Scientist: The target is an MmcQ/YjbR family DNA-binding protein from Microbacteriaceae, with this sequence: MSVDQDNDVLVTSDGLRARGRLFAFMDGNDLVVALPEARARDLIQRAVGYEFEATGHPGRAWVRIRDRQLWSELAREAHEYVGEPPVGGDS

The starting nanobody, numbered sequentially along its chain, is: QVQLVESGGGLVQAGDSLRLSCAASGRTSNIISMGWFRQAPGKERERVASIYLRVDYPDYADSVKGRFTISRDNAKRTLYLQMNTLKPEDTAVYYCAALDSSGNWYWGQGTQVTVSS

Computed backbone of the complex, before any changes:
Amino acid sequence: MSVDQDNDVLVTSDGLRARGRLFAFMDGNDLVVALPEARARDLIQRAVGYEFEATGHPGRAWVRIRDRQLWSELAREAHEYVGEPPVGGDS
Amino acid sequence: QVQLVESGGGLVQAGDSLRLSCAASGRTSNIISMGWFRQAPGKERERVASIYLRVDYPDYADSVKGRFTISRDNAKRTLYLQMNTLKPEDTAVYYCAALDSSGNWYWGQGTQVTVSS
Repeated sequence: MSVDQDNDVLVTSDGLRARGRLFAFMDGNDLVVALPEARARDLIQRAVGYEFEATGHPGRAWVRIRDRQLWSELAREAHEYVGEPPVGGDS
Repeated sequence: QVQLVESGGGLVQAGDSLRLSCAASGRTSNIISMGWFRQAPGKERERVASIYLRVDYPDYADSVKGRFTISRDNAKRTLYLQMNTLKPEDTAVYYCAALDSSGNWYWGQGTQVTVSS
């Protein structure tokens, strides 16, 4: 197995991780996802998502999603977000 | 506690498509993830595609992205792998697998896929 090629999803008791970073988890019957701040704000403004305070992960915007129809797409967005290199890389 | 039976393998030419099926029976309520793995002769078993069932979120190995699609039919308790644009390097025994909430893995007996050039 090659870790460097993998933005593979690891299913853990805490939720879904990629590259060691949690990007989605269930809180009760709702999905909580990590998204870029502007995207999270947009979802909250449109009443599609709800603000979620996630301890231990400052600087990331977590959004609670109650509509099951949106879960797969938003989990994919979160997975792609946390799999991206940090800002400042030339690649 | 869960039994998995694969079907749909066979011999095809490069560029062809196949759809694999995995019928699940027994106790499935505690299964949190299902997926497809493959093993070619002389190689280690590798993950091809998996799905986190609660969210219905799929994930793929890089070598198959854009060509393979994992899906399921909950009414039939069946997991599928649609394999398009098959290549000789996809030749392997394909296994259906399930992971339960206690961390136990369950495996099918496998189905052979052979892709000739």

Colleague: All structures here are computed, and each effect comes from how a prediction rates the interface, not from a measurement.

Scientist: What does the replacement L99Q do in the binder's CDR3?

Colleague: It gives a predicted loss in binding. It trades a hydrophobic side chain for a polar amide, but neither this design nor the starting one can be placed reliably on the target, so no contacts explain the difference. The starting design remains the parent sequence.

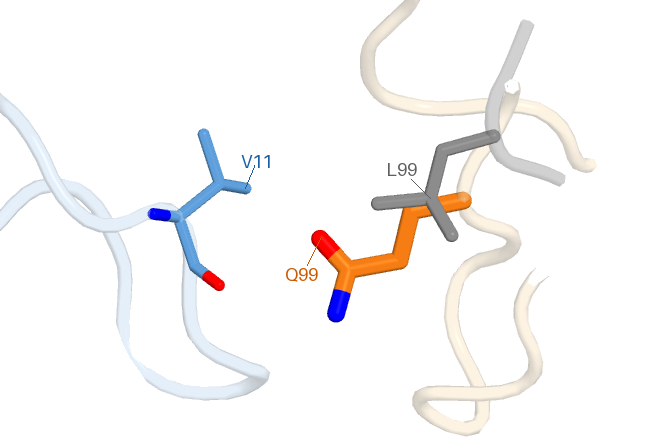
The binder's L99Q is shown near target V11, with the old side chain in gray, the new one in orange and target residues in blue. In every panel, a dashed line is a polar contact in that particular model; the discussion ignores those that don't recur across predictions.

Scientist: How about V55I, in CDR2?

Colleague: That is predicted to improve binding. The nanobody now takes up a well-defined position, with its I55 resting against target L31, on a strand, and W71, on a helix. Isoleucine keeps valine's branched shape and adds one carbon, which plausibly lets it reach these hydrophobic side chains and bury more surface. This design becomes the parent sequence.

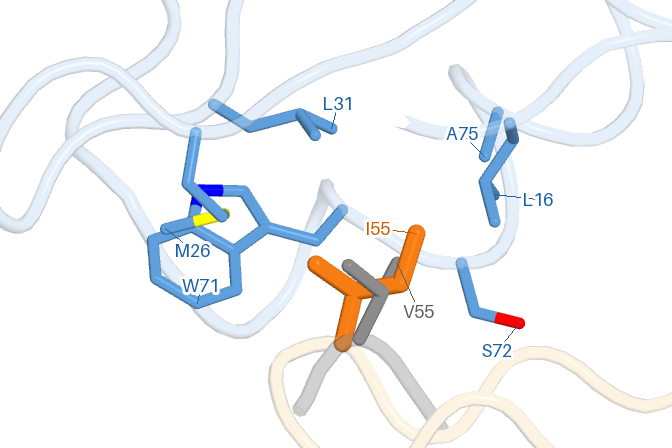
The binder's V55I is shown among target L16, M26, L31, W71, S72 and A75.

Scientist: What happens with S33V in CDR1?

Colleague: A large predicted loss. In the parent sequence, the binder's S33 lies against target V11, and with valine there the complex has no dependable arrangement. A hydrophobic partner might seem to suit V11, but valine is bulkier and lacks the hydroxyl. The spot may be too tight for it, or the loop may rely on serine for its shape. S33 stays.

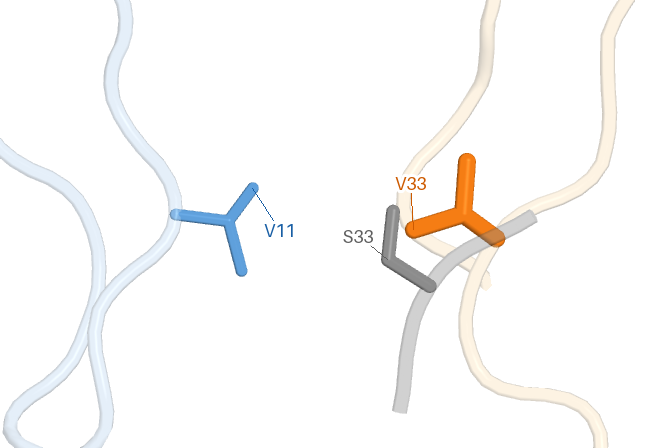
The binder's S33V is shown beside target V11.

Scientist: And I32R, one position earlier?

Colleague: It is predicted to impair binding severely. The binder's I32 also touches target V11, making a compact hydrophobic contact. Arginine brings a long, charged side chain that is probably a poor match for valine, and the model can no longer settle on a placement. The parent sequence keeps I32.

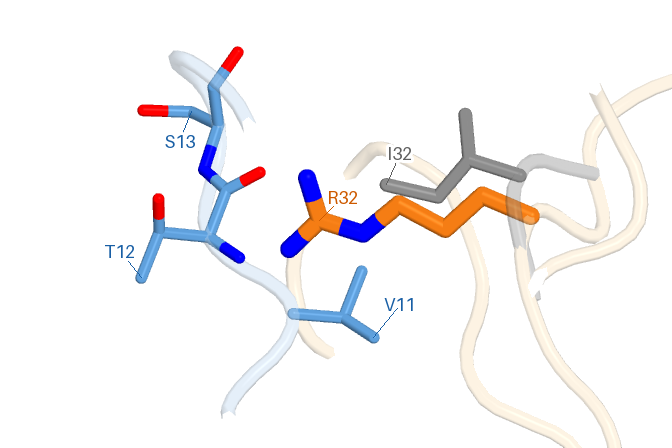
The binder's I32R is shown with target V11, T12 and S13.

Scientist: Back in CDR2, what is the effect of Y57G?

Colleague: The prediction is a heavy loss. The binder's Y57 nestles against target F23 and the helix residues S72, A75, R76 and H79, and it forms a hydrogen bond with H79. Glycine removes the entire side chain and loosens the backbone, and the docking becomes uncertain. That suggests this patch needs filling, though it doesn't separate the role of the ring from that of the hydroxyl. The replacement is dropped.

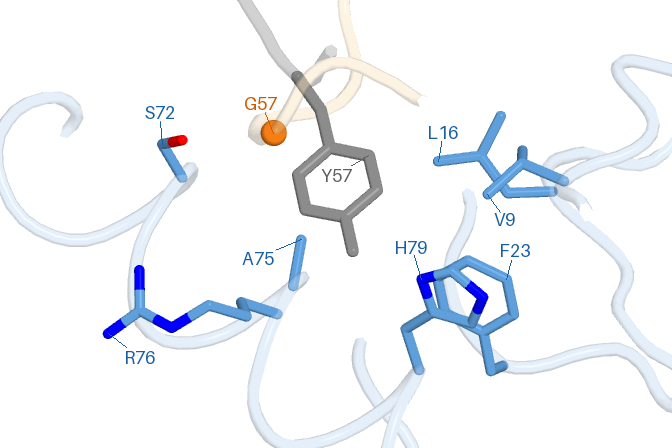
The Y57G variant is laid onto the parent sequence's pose, near target F23, S72, A75, R76 and H79.

Scientist: What about D59H, also in CDR2?

Colleague: Predicted binding is greatly impaired. The binder's D59 touches target V9 and hydrogen bonds to its backbone, while sitting close to the like charge of target D8. Histidine would remove that repulsion, yet it leaves no reliable complex. Perhaps the short carboxylate's fit against the strand is worth more than the repulsion costs. D59 is retained.

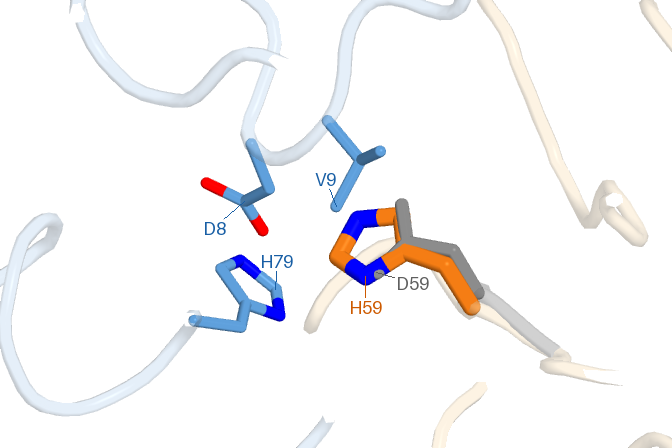
The binder's D59H is shown with target D8, V9 and H79.

Scientist: How does D59M compare with the parent sequence?

Colleague: It too brings a large predicted loss. Methionine could in principle make a hydrophobic contact with target V9, but it is a poor substitute for aspartate as a hydrogen bond acceptor. The binder's position is again unresolved, which fits a need for aspartate's particular polar contacts. Nothing is carried forward.

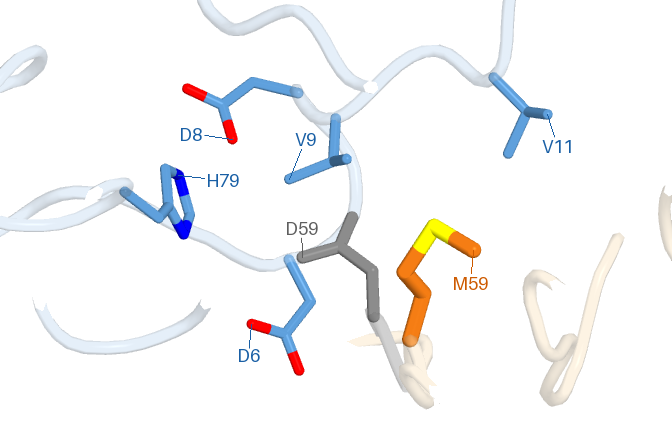
The binder's D59M is shown among target D6, D8, V9, V11 and H79.

Scientist: What if I32W and D59N come together?

Colleague: The pair is predicted to impair binding sharply, and no trustworthy docking remains. Tryptophan puts a broad ring where the binder's I32 meets target V11. Asparagine keeps roughly the shape of D59 beside target V9 but loses the charge. Crowding at one site or altered polar contacts at the other could be responsible, and this design can't tell them apart. Both are set aside.

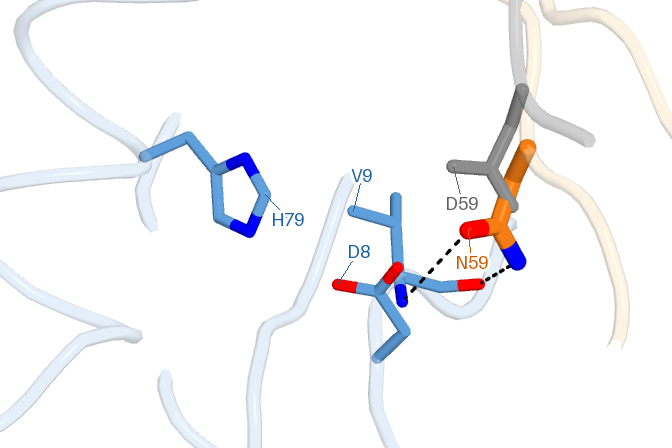
The binder's D59N, one of the two replacements, is shown with target D8, V9 and H79.

Scientist: What comes of Y57F in CDR2 together with G103N in CDR3?

Colleague: A predicted gain, and both replacements enter the parent sequence. The binder's F57 gives up tyrosine's hydrogen bond to target H79 and its contacts with H79 and S72. It stays against F23, A75 and R76 and now also meets V9 and L16. Meanwhile, the backbone of binder P58 gains a hydrogen bond to target R76.

Without the hydroxyl, the ring may sit more comfortably among the hydrophobic residues. Position 103 makes no consistent contact with the target as either glycine or asparagine. That makes F57 the more visible explanation, but an indirect effect of N103 can't be excluded, so the gain belongs to the pair.

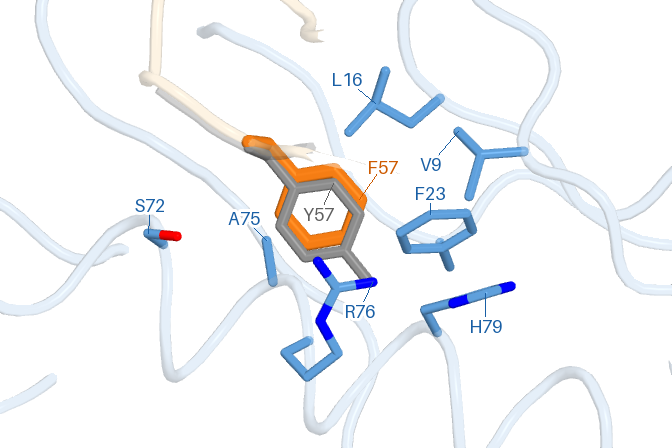
The binder's Y57F is shown among target V9, L16, F23, S72, A75, R76 and H79.

Scientist: From there, what do F57H and D59N do?

Colleague: Together they cause a steep predicted loss. In the parent sequence, the binder's F57 fills its largely hydrophobic patch, and D59 has a salt bridge with target R76 as well as its hold on V9. In this design the nanobody docks differently. Its H57 touches target Y50 and R66 and hydrogen bonds to R66, while its N59 lies against Y50.

A more polar ring and the missing negative charge could each weaken the original arrangement, and the new contacts apparently don't compensate. Neither replacement is kept.

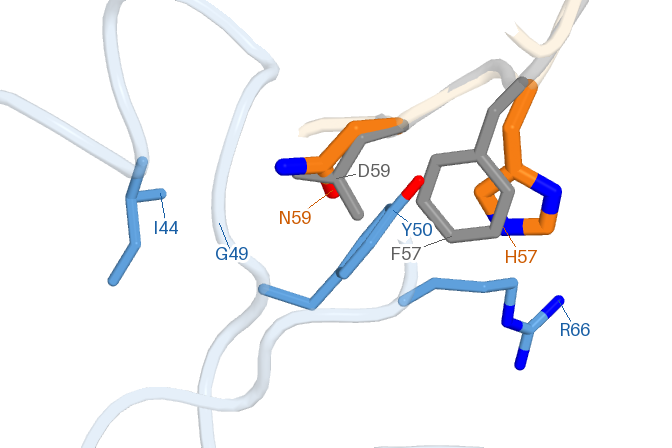
For F57H and D59N, the old binder is laid onto the new pose, near target I44, G49, Y50 and R66.

Scientist: How does the combination of S33N and I55W fare?

Colleague: It is predicted to impair binding greatly. Both replacements enlarge a contact residue, the binder's S33 next to target V11 and its I55 next to target L31 and W71. The resulting complex is too uncertain to read. Tryptophan may overfill a space that suits isoleucine, but asparagine at 33 could account for the loss by itself. The parent sequence stands.

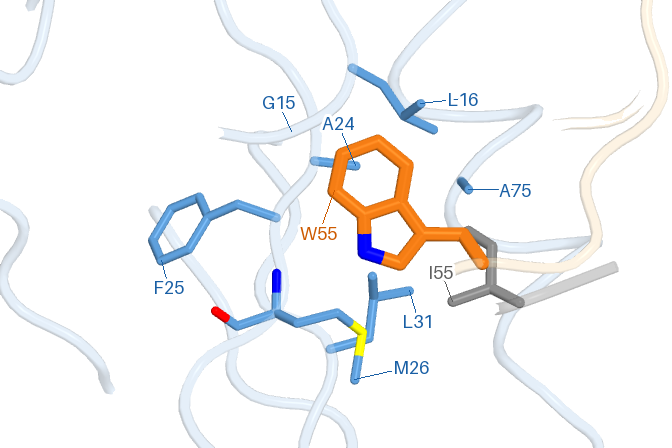
The variant containing I55W is laid onto the parent sequence's pose, near target L16, F25, M26, L31 and A75.

Scientist: And F57L on its own?

Colleague: The predicted loss is large, and the binder no longer has a clear position. Leucine is hydrophobic, but it is smaller than phenylalanine and isn't flat. It probably can't span target V9, L16, F23, A75 and R76 as the ring does. Taken with the glycine result, this suggests that the site needs a broad aromatic side chain. F57 stays.

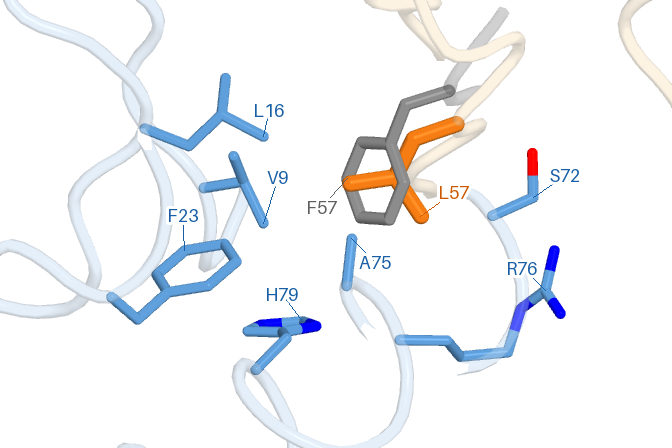
The binder's F57L is shown among target V9, L16, F23, A75 and R76.

Scientist: What does L99Q do in the current parent sequence?

Colleague: Here it gives a large predicted gain and is carried forward. The binder's L99 only grazes target V11, whereas Q99 forms a hydrogen bond with the backbone of V11. An amide can pair with an exposed backbone group on a strand, which a leucine side chain cannot do.

The same replacement gives a predicted loss in the starting design. A reasonable inference is that hydrogen bonds, being sensitive to distance and angle, help only when the rest of the interface holds the partners in place.

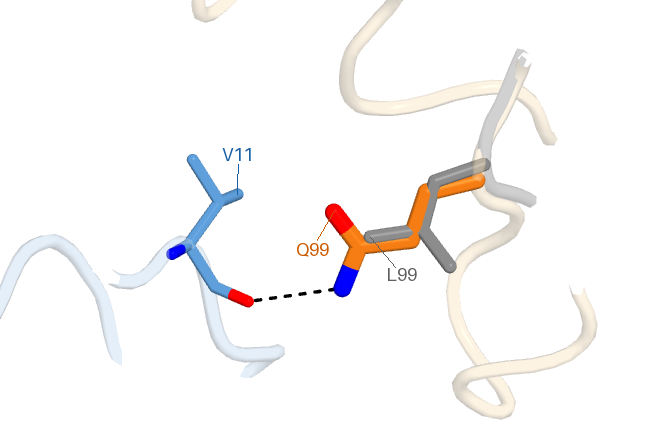
The binder's L99Q is shown beside target V11.

Scientist: What about Y52V in CDR2?

Colleague: That is predicted to impair binding. The binder's Y52 reaches both V11 and L16 on the target, while the shorter valine reaches only L16. Binder S33 also loses touch with V11. A new hydrogen bond from the backbone of binder D56 to target S72 doesn't appear to make up for this. The ring seems useful for bridging the two strand residues, so Y52 is kept.

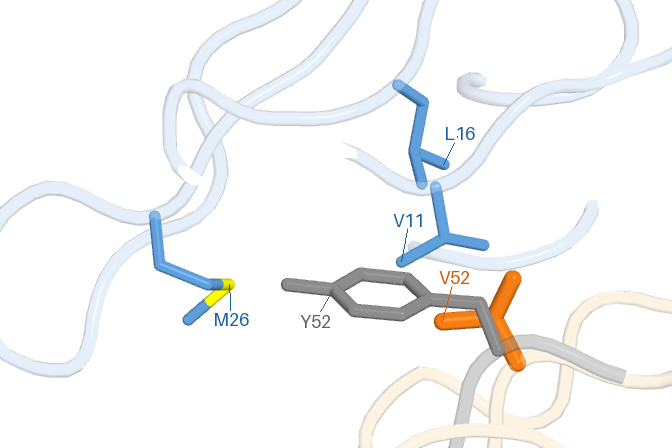
The binder's Y52V is shown with target V11, L16 and M26.

Scientist: What is the outcome of R54Y, in the same loop?

Colleague: A major predicted loss. The binder's R54 lies along target M26 and hydrogen bonds to N29 and to the backbone of G28, both in a loop. Arginine suits that setting, with a flexible hydrocarbon stem and several donors at its tip. The stiffer tyrosine, with a single hydroxyl, probably can't do both jobs, and the docking becomes unreliable. R54 remains.

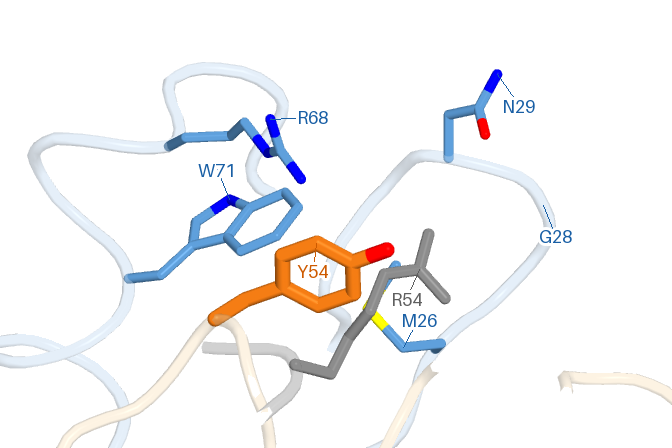
The binder's R54Y is shown with target M26, G28, N29, R68 and W71.

Scientist: How does S33Q turn out?

Colleague: It is predicted to impair binding badly and is not adopted. Glutamine is polar like serine but much longer, and the binder's contact with target V11 gives way to an ill-defined complex. Since hydrophobic valine and polar glutamine both give predicted losses here, limited room is a likelier explanation than polarity alone.

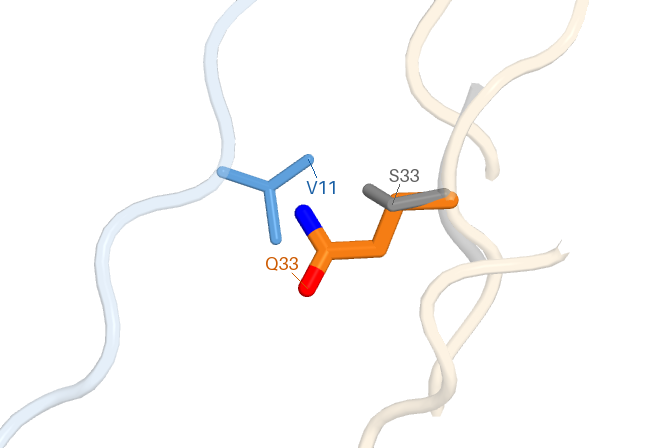
The binder's S33Q is shown next to target V11.

Scientist: And S33D combined with Y52K?

Colleague: The predictions show a severe loss, with no credible placement. Both replacements put a charge against hydrophobic target residues, where the binder's S33 meets V11 and its Y52 meets V11 and L16. Burying charges is costly, and the tyrosine ring is also gone, but the blame can't be divided between the two. The parent sequence is unchanged.

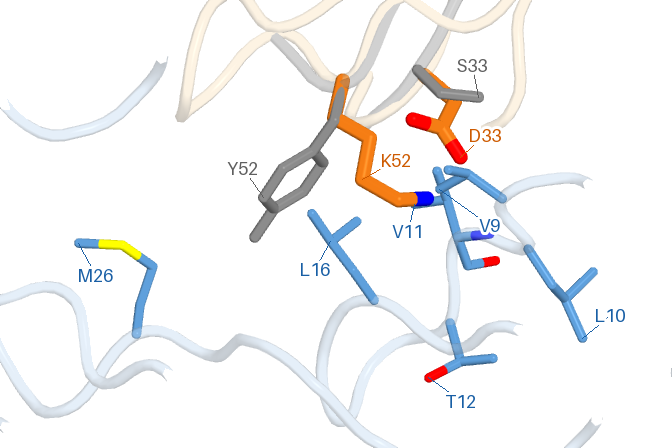
The variant with Y52K and S33D is laid onto the parent sequence's pose, near target V9, V11, T12, L16 and M26.

Scientist: Which design is best overall?

Colleague: The one carrying V55I, Y57F, L99Q and G103N. It has a confidently modelled interface and a large predicted gain over the start, and its sequence is: QVQLVESGGGLVQAGDSLRLSCAASGRTSNIISMGWFRQAPGKERERVASIYLRIDFPDYADSVKGRFTISRDNAKRTLYLQMNTLKPEDTAVYYCAAQDSSNNWYWGQGTQVTVSS

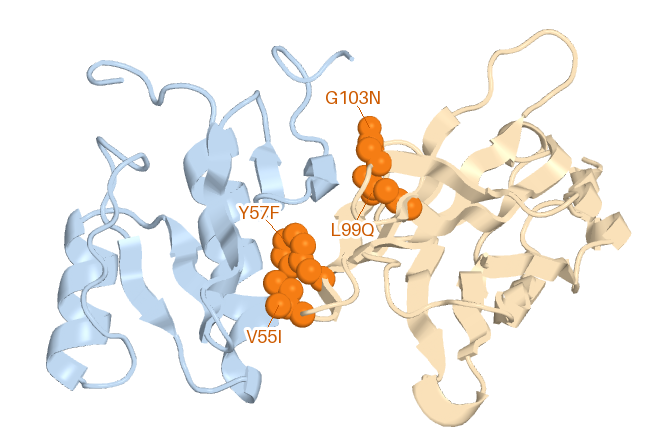
The whole final complex is shown with the target in pale blue, the binder in pale orange and the side chains that differ from the start as orange spheres.

Scientist: So what does this target want from a binder?

Colleague: The predictions favor closely fitted hydrophobic contacts, mostly from CDR2. Binder position 57 suits a broad aromatic ring against target V9, L16, F23, A75 and R76. Position 55 suits isoleucine against L31 and W71, and position 52 a tyrosine spanning V11 and L16. In CDR1, the compact I32 and the small S33 meet target V11.

Around these, the predictions favor well-placed polar groups. Binder R54 engages the target's G28 and N29 loop, D59 engages the V9 backbone and R76, and Q99 engages the V11 backbone once the rest is seated. The model also shows the binder's P58 backbone bonding to target R76 and its framework R47 forming a salt bridge with target D8, though no replacement tests either. N103 has no demonstrated role of its own.

They disfavor enlarging binder position 33, shrinking the rings at 52 or 57, putting charges against target V11, and trading away R54 or D59, even though D59 sits near a like charge.